Designing a minibinder against an alphaproteobacterial peroxiredoxin

The target is a peroxiredoxin from Alphaproteobacteria, possibly a single domain of it.

Target sequence: MIKNNLNIIIHSKFIDKIHYGLTLGTASKALDHDVILFFSMKSIYALTLDNENLGWTNLTTEDGASAHSFDKSLKDKNIVCFEELLQMCNELEIKFMICEMGLKFLNLNYSDLRKDIKLYDGGLITLLDNSENTNSRLLFI

Starting binder: SEEKLRMLVKLLLQLNNVPPSKGEEFLRFFKKFADGTATEKTAEDYVRLARRNGVPERVARKHIRLVEDFARQ

Every structure and outcome here is computed, and none rests on a binding measurement.

The first variant of the binder is M7→I + H63→L. M7, in helix 1, lies against target E84 and M88, and H63, in helix 4, against target A30. The pair is predicted to be neutral, so the start remains the working design. I7 keeps M88 but not E84, and L63 only grazes A30. Binder L15 gains target T23 while K62 loses a hydrogen bond to the backbone of target L31, and these small shifts may cancel.

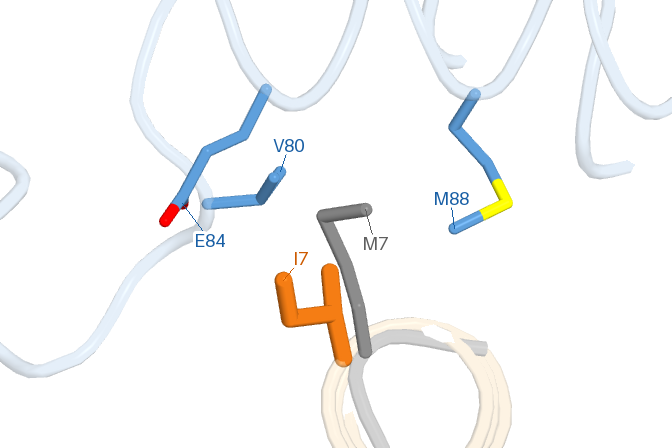
M7→I beside target V80, E84 and M88, with the old side chain gray, the new one orange and target residues blue. Dashes in these pictures mark polar contacts in a single prediction; the text counts only contacts that most of the models share.

M7→E + L11→S changes the same methionine and a helix 1 leucine that rests on target T26 and L85. It scores below the working design, and the complex can no longer be modelled with confidence. Serine gives up nonpolar bulk and glutamate brings a like charge near target E84, so either could be responsible.

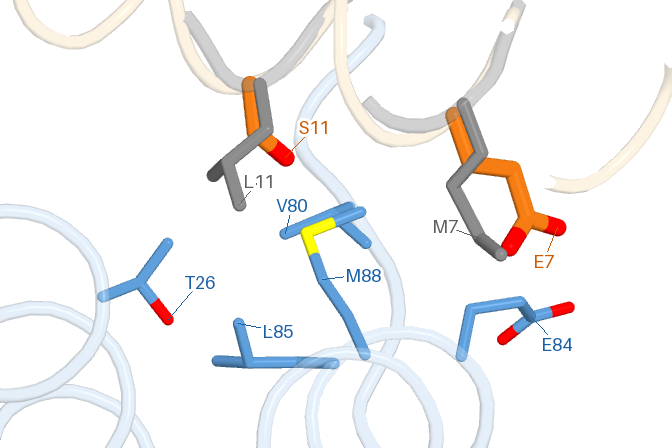
L11→S and M7→E with target T26, V80, E84, L85 and M88.

L15→H replaces a helix 1 leucine that contacts target A27. The modelled interface improves, and this becomes the working design. H15 sits against target T26 and A27, hydrogen bonding to T26 and to the A27 backbone. Binder Q14 moves its hydrogen bond from the backbone of target N78 to that of V80, P20 gains N78, and H63 leaves A30. The imidazole probably suits this partly polar site because it offers both a flat contact surface and hydrogen bonding.

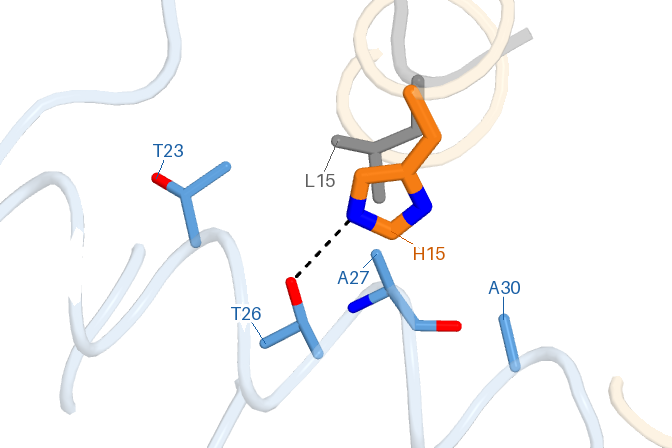
L15→H among target T23, T26, A27 and A30.

M7→R + K10→R + H15→K alters three helix 1 residues. M7 now touches target V80, E84 and M88, K10 hydrogen bonds to N78 and lies along the N78–V80 loop, and H15 holds T26 and A27. The combination is predicted to be strongly deleterious and yields no reliable complex. Losing the histidine ring and placing charge beside target M88 are both plausible causes.

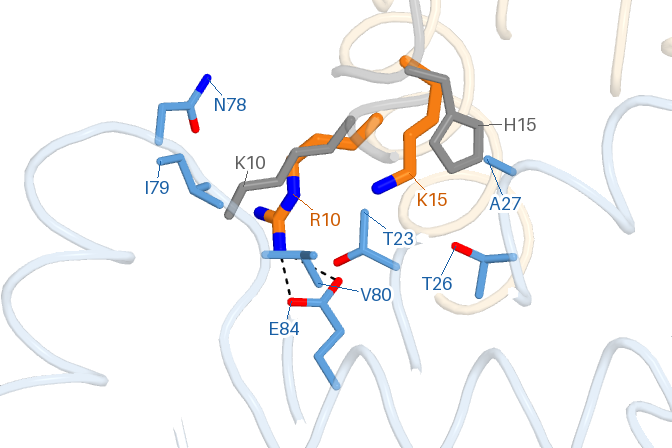
H15→K and K10→R with target T23, T26, A27, the N78–V80 loop and E84.

In L8→F + Q14→V + Q73→N, the original L8 of helix 1 contacts target M88, Q14 bonds to the V80 backbone, and the C-terminal Q73 brushes E91 and E93. The modelled interface deteriorates. F8 still meets M88, but V14 only skims T23 and N73 has no stable partner. Binder K10 gains a salt bridge to target E84, while contacts with N78, I79 and V80 are lost. A looser hold on that loop may explain the decline.

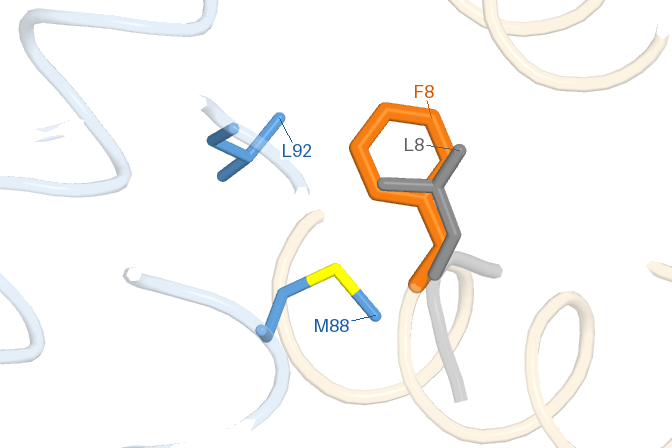
L8→F next to target M88 and L92.

H15→N + P20→S + K62→F involves the histidine at target T26 and A27, a helix 2 proline against N78, and a helix 4 lysine that contacts L31 and bonds to its backbone. This variant scores below the working design. N15 keeps the T26 hydrogen bond and A27 contact but lacks the backbone bond, and S20 hardly reaches N78. F62 lies against target L31 and D32, binder R65 pairs with D32, and Q14 loses its bond to V80. The gains at D32 apparently do not make up for the scattered losses.

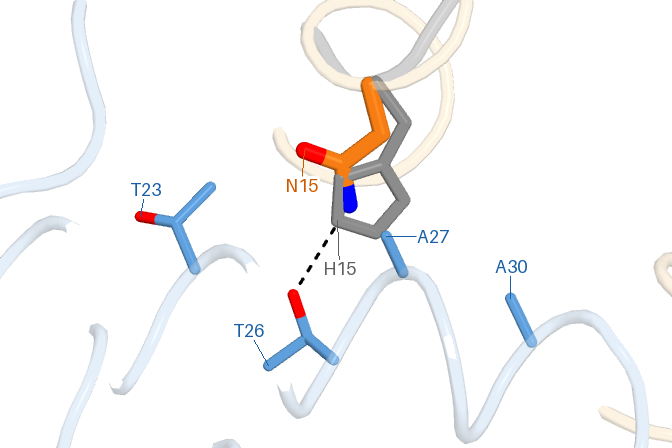
H15→N with target T23, T26, A27 and A30.

K10→R + H15→L changes the lysine on the target's N78–V80 loop and returns the histidine at T26 and A27 to leucine. The prediction is deleterious. R10 trades the loop for a salt bridge with target E84, and L15 touches only A27. Several neighboring contacts revert to their starting arrangement, so undoing the histidine's benefit is a likely contributor.

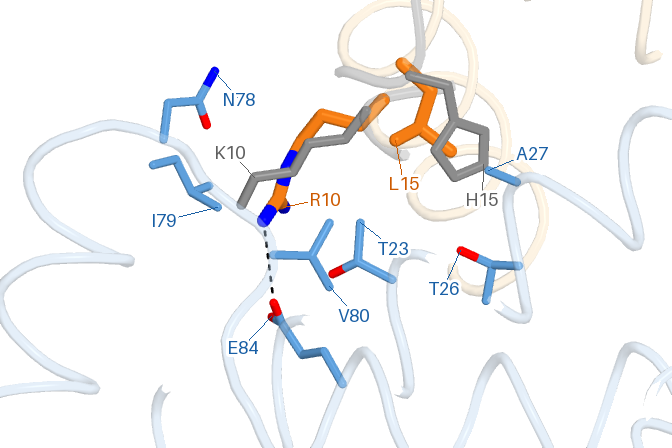
K10→R and H15→L with target T23, T26, A27, N78, I79, V80 and E84.

Q73→L alone replaces the terminal glutamine, which lightly touches target E91 and E93. The effect is predicted to be neutral, and the mutation is not kept. L73 makes no lasting contact, suggesting that this end of the binder contributes little.

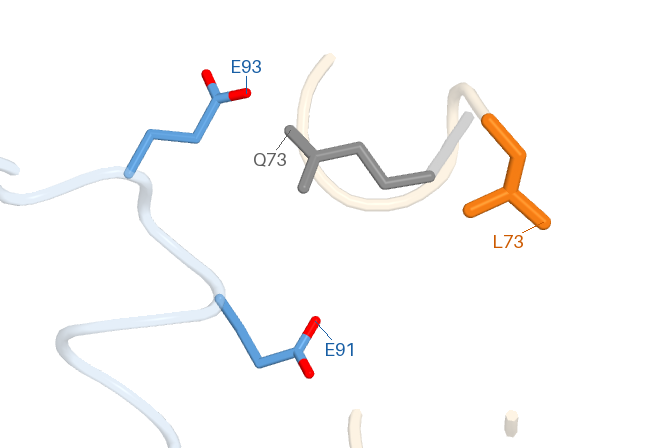
Q73→L near target E91 and E93.

Q14→L + H15→L + K62→R substitutes residues that hydrogen bond to the target at V80, at T26 and A27, and at L31, respectively. It scores far below the working design, with no dependable placement of the binder. The leucines cannot make side-chain hydrogen bonds, which may leave helix 1 poorly anchored, though R62 could also matter.

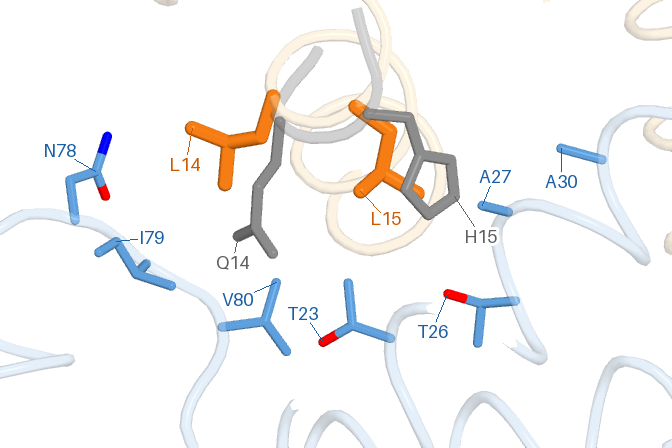
H15→L and Q14→L with target T23, T26, A27, A30 and the N78–V80 loop.

Q14→E changes only the glutamine bonded to the backbone of target V80. The modelled interface deteriorates. E14 makes glancing contact with N78, I79 and V80, and binder P20 loses N78, although Q73 settles against E93. A carboxylate cannot donate a hydrogen bond as the amide can, and its charge is probably unwelcome beside the nonpolar I79 and V80.

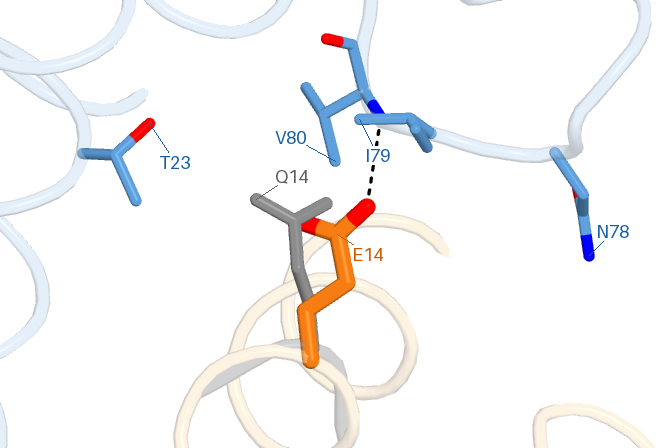
Q14→E beside target T23, N78, I79 and V80.

M7→W + K62→L replaces the methionine on target V80, E84 and M88 and the lysine at L31. The pair is predicted to be beneficial, and both mutations join H15 in the working design. W7 spreads over target E84, Q87 and M88, and L62 keeps the L31 contact without the hydrogen bond. Binder K10 gains a salt bridge with E84, and F70 reaches E91. The broad indole may cover this helix face better, but its share cannot be separated from that of L62.

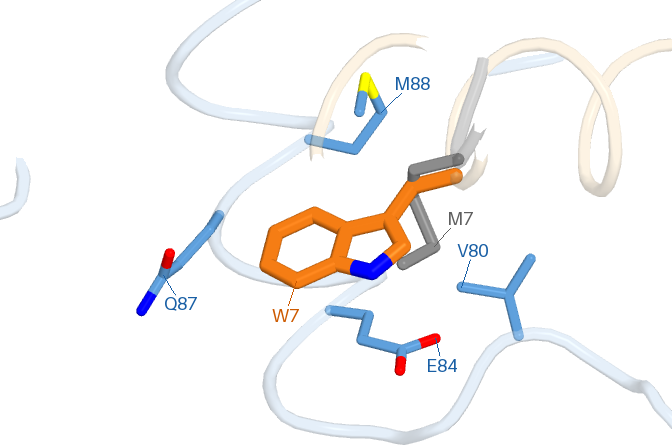
M7→W with target V80, E84, Q87 and M88.

L11→F + R58→K alters a leucine now nestled among target T26, V80, L85 and M88, and a helix 4 arginine at the fringe of L31. The variant scores far below the working design, and its binding mode is uncertain. Phenylalanine may be too bulky for so enclosed a site, which seems likelier than harm from the conservative change at 58.

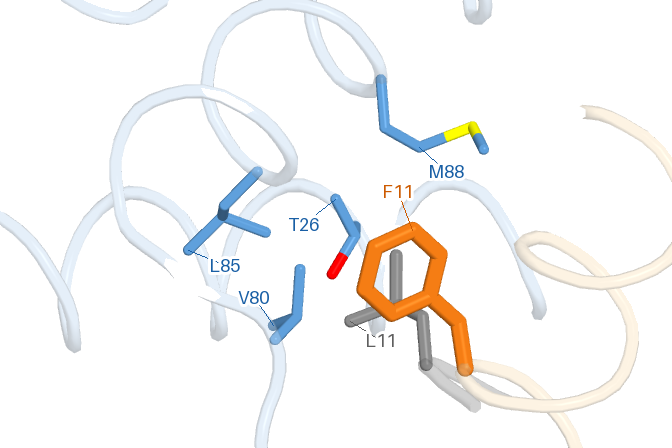
L11→F among target T26, V80, L85 and M88.

In K10→V + L12→H, the lysine touches target N78 and V80 and pairs with E84, while its helix 1 neighbor L12 just reaches A30. The modelled interface deteriorates sharply. V10 retains only V80, and H12 finds no steady partner. Binder W7 shifts from M88 to V80, H15 loses its bond to the A27 backbone, and P20 leaves N78. Without the lysine's reach and charge, or with a polar ring at 12, helix 1 may sit differently.

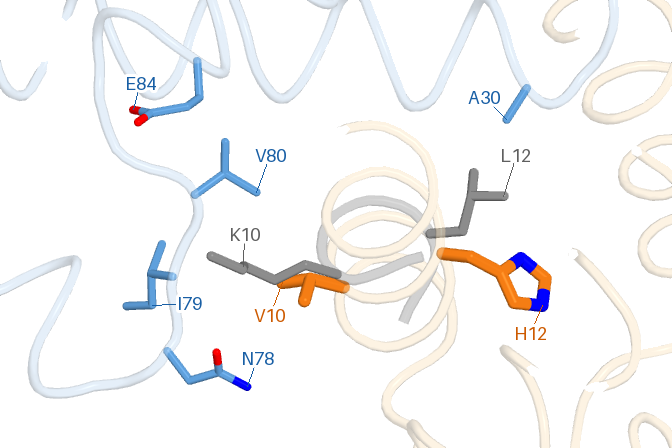
K10→V and L12→H with target A30, N78, I79, V80 and E84.

W7→R + H15→L exchanges the ring covering target E84, Q87 and M88 and the ring at T26 and A27. The predicted effect is strongly deleterious. R7 touches only E84 and L15 only A27. Helix 4 of the binder gains contacts with target A30, L31 and L92, but these seem a poor substitute for the helix 1 interactions.

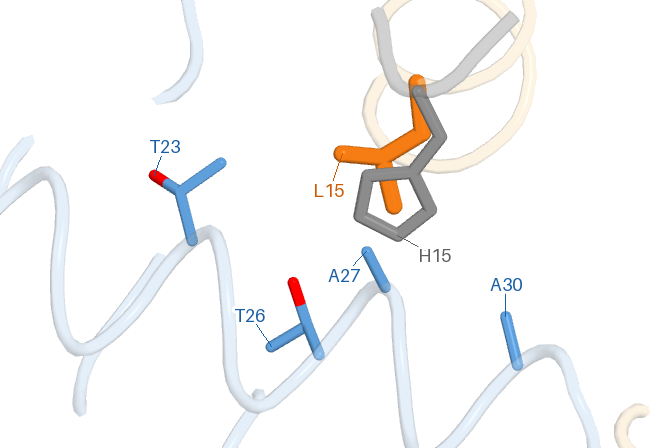
H15→L beside target T23, T26, A27 and A30.

L8→Y + Q14→K changes the leucine on target M88 and the glutamine, which by now only brushes I79 and V80. It scores far below the working design, and no trustworthy complex emerges. Tyrosine might crowd M88, or lysine might put charge against the nonpolar part of the loop.

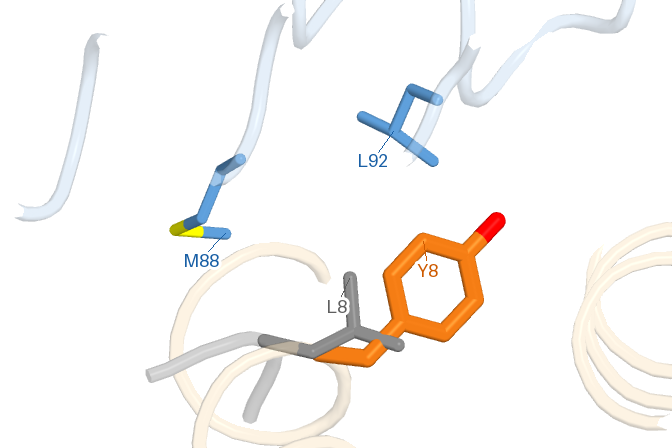
L8→Y with target M88 and L92.

Q14→W + L62→V + F70→M replaces that same glutamine, the leucine on target L31, and a helix 4 phenylalanine against M88 and E91. The modelled interface improves, and all three enter the working design. W14 reaches target H19, T23 and I79, V62 contacts A30 and D32, and M70 keeps its predecessor's partners. Binder R58 gains a hydrogen bond to the L31 backbone. Tryptophan plausibly fills space that glutamine left open, though no variant tests it alone.

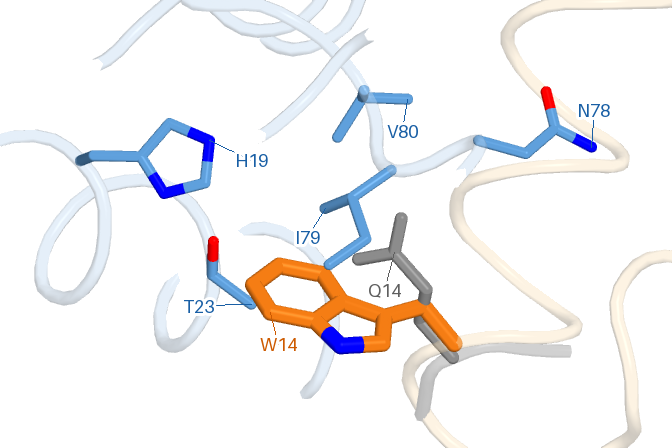
Q14→W with target H19, T23, N78, I79 and V80.

L8→M + L12→V changes one leucine now against target M88 and L92 and another at the edge of A30. It is predicted to be beneficial and is carried forward. M8 has the same partners as before, and V12 makes no persistent contact. Binder L11 loses target L85, W14 loses H19, and L66 loses A30. The contacts do not explain this gain.

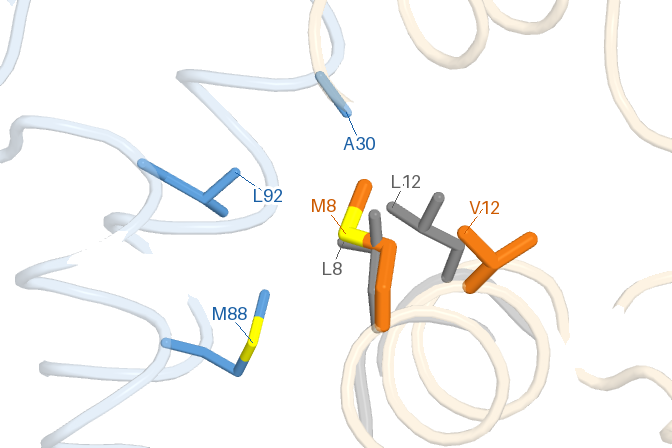
L8→M and L12→V with target A30, M88 and L92.

That variant is the best overall. It carries M7→W + L8→M + L12→V + Q14→W + L15→H + K62→V + F70→M, has a confidently modelled interface, and scores far above the start.

Final binder: SEEKLRWMVKLVLWHNNVPPSKGEEFLRFFKKFADGTATEKTAEDYVRLARRNGVPERVARVHIRLVEDMARQ

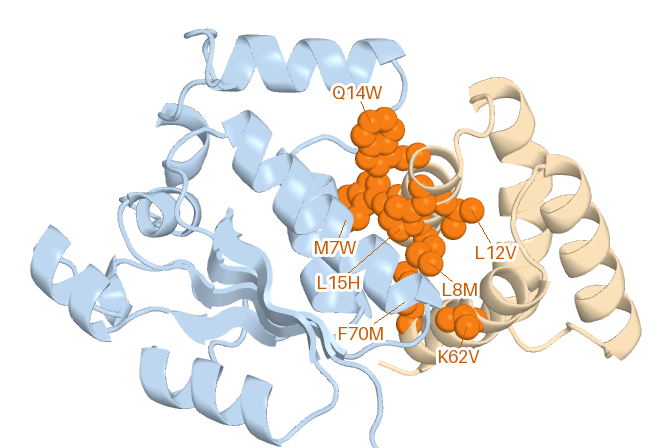
The final complex, with the target pale blue, the binder pale orange and side chains that differ from the start as orange spheres.

The predictions favor a binder whose helix 1 carries most of the interface. They point to nonpolar side chains around target M88 and L92: a broad ring at binder position 7, methionine at 8 and leucine at 11. Histidine at 15, hydrogen bonding to target T26 and A27, is the best-supported choice because it helps as a single mutation. Tryptophan at 14 spans target T23 and I79 and hydrogen bonds to T23, while lysine at 10 links the N78–V80 loop to E84. Binder K4 pairs with target E91, and P20 rests on N78.

Helix 4 adds nonpolar contacts from V62 to target A30 and D32, L66 to L92 and M70 to M88, with R58 bonding to the L31 backbone and R65 pairing with D32. Position 73 appears tolerant. The predictions disfavor glutamate at 14 and, on the weaker evidence of combined mutations, charge at 7, phenylalanine or tyrosine at 8, serine or phenylalanine at 11, and replacement of K10 or H15.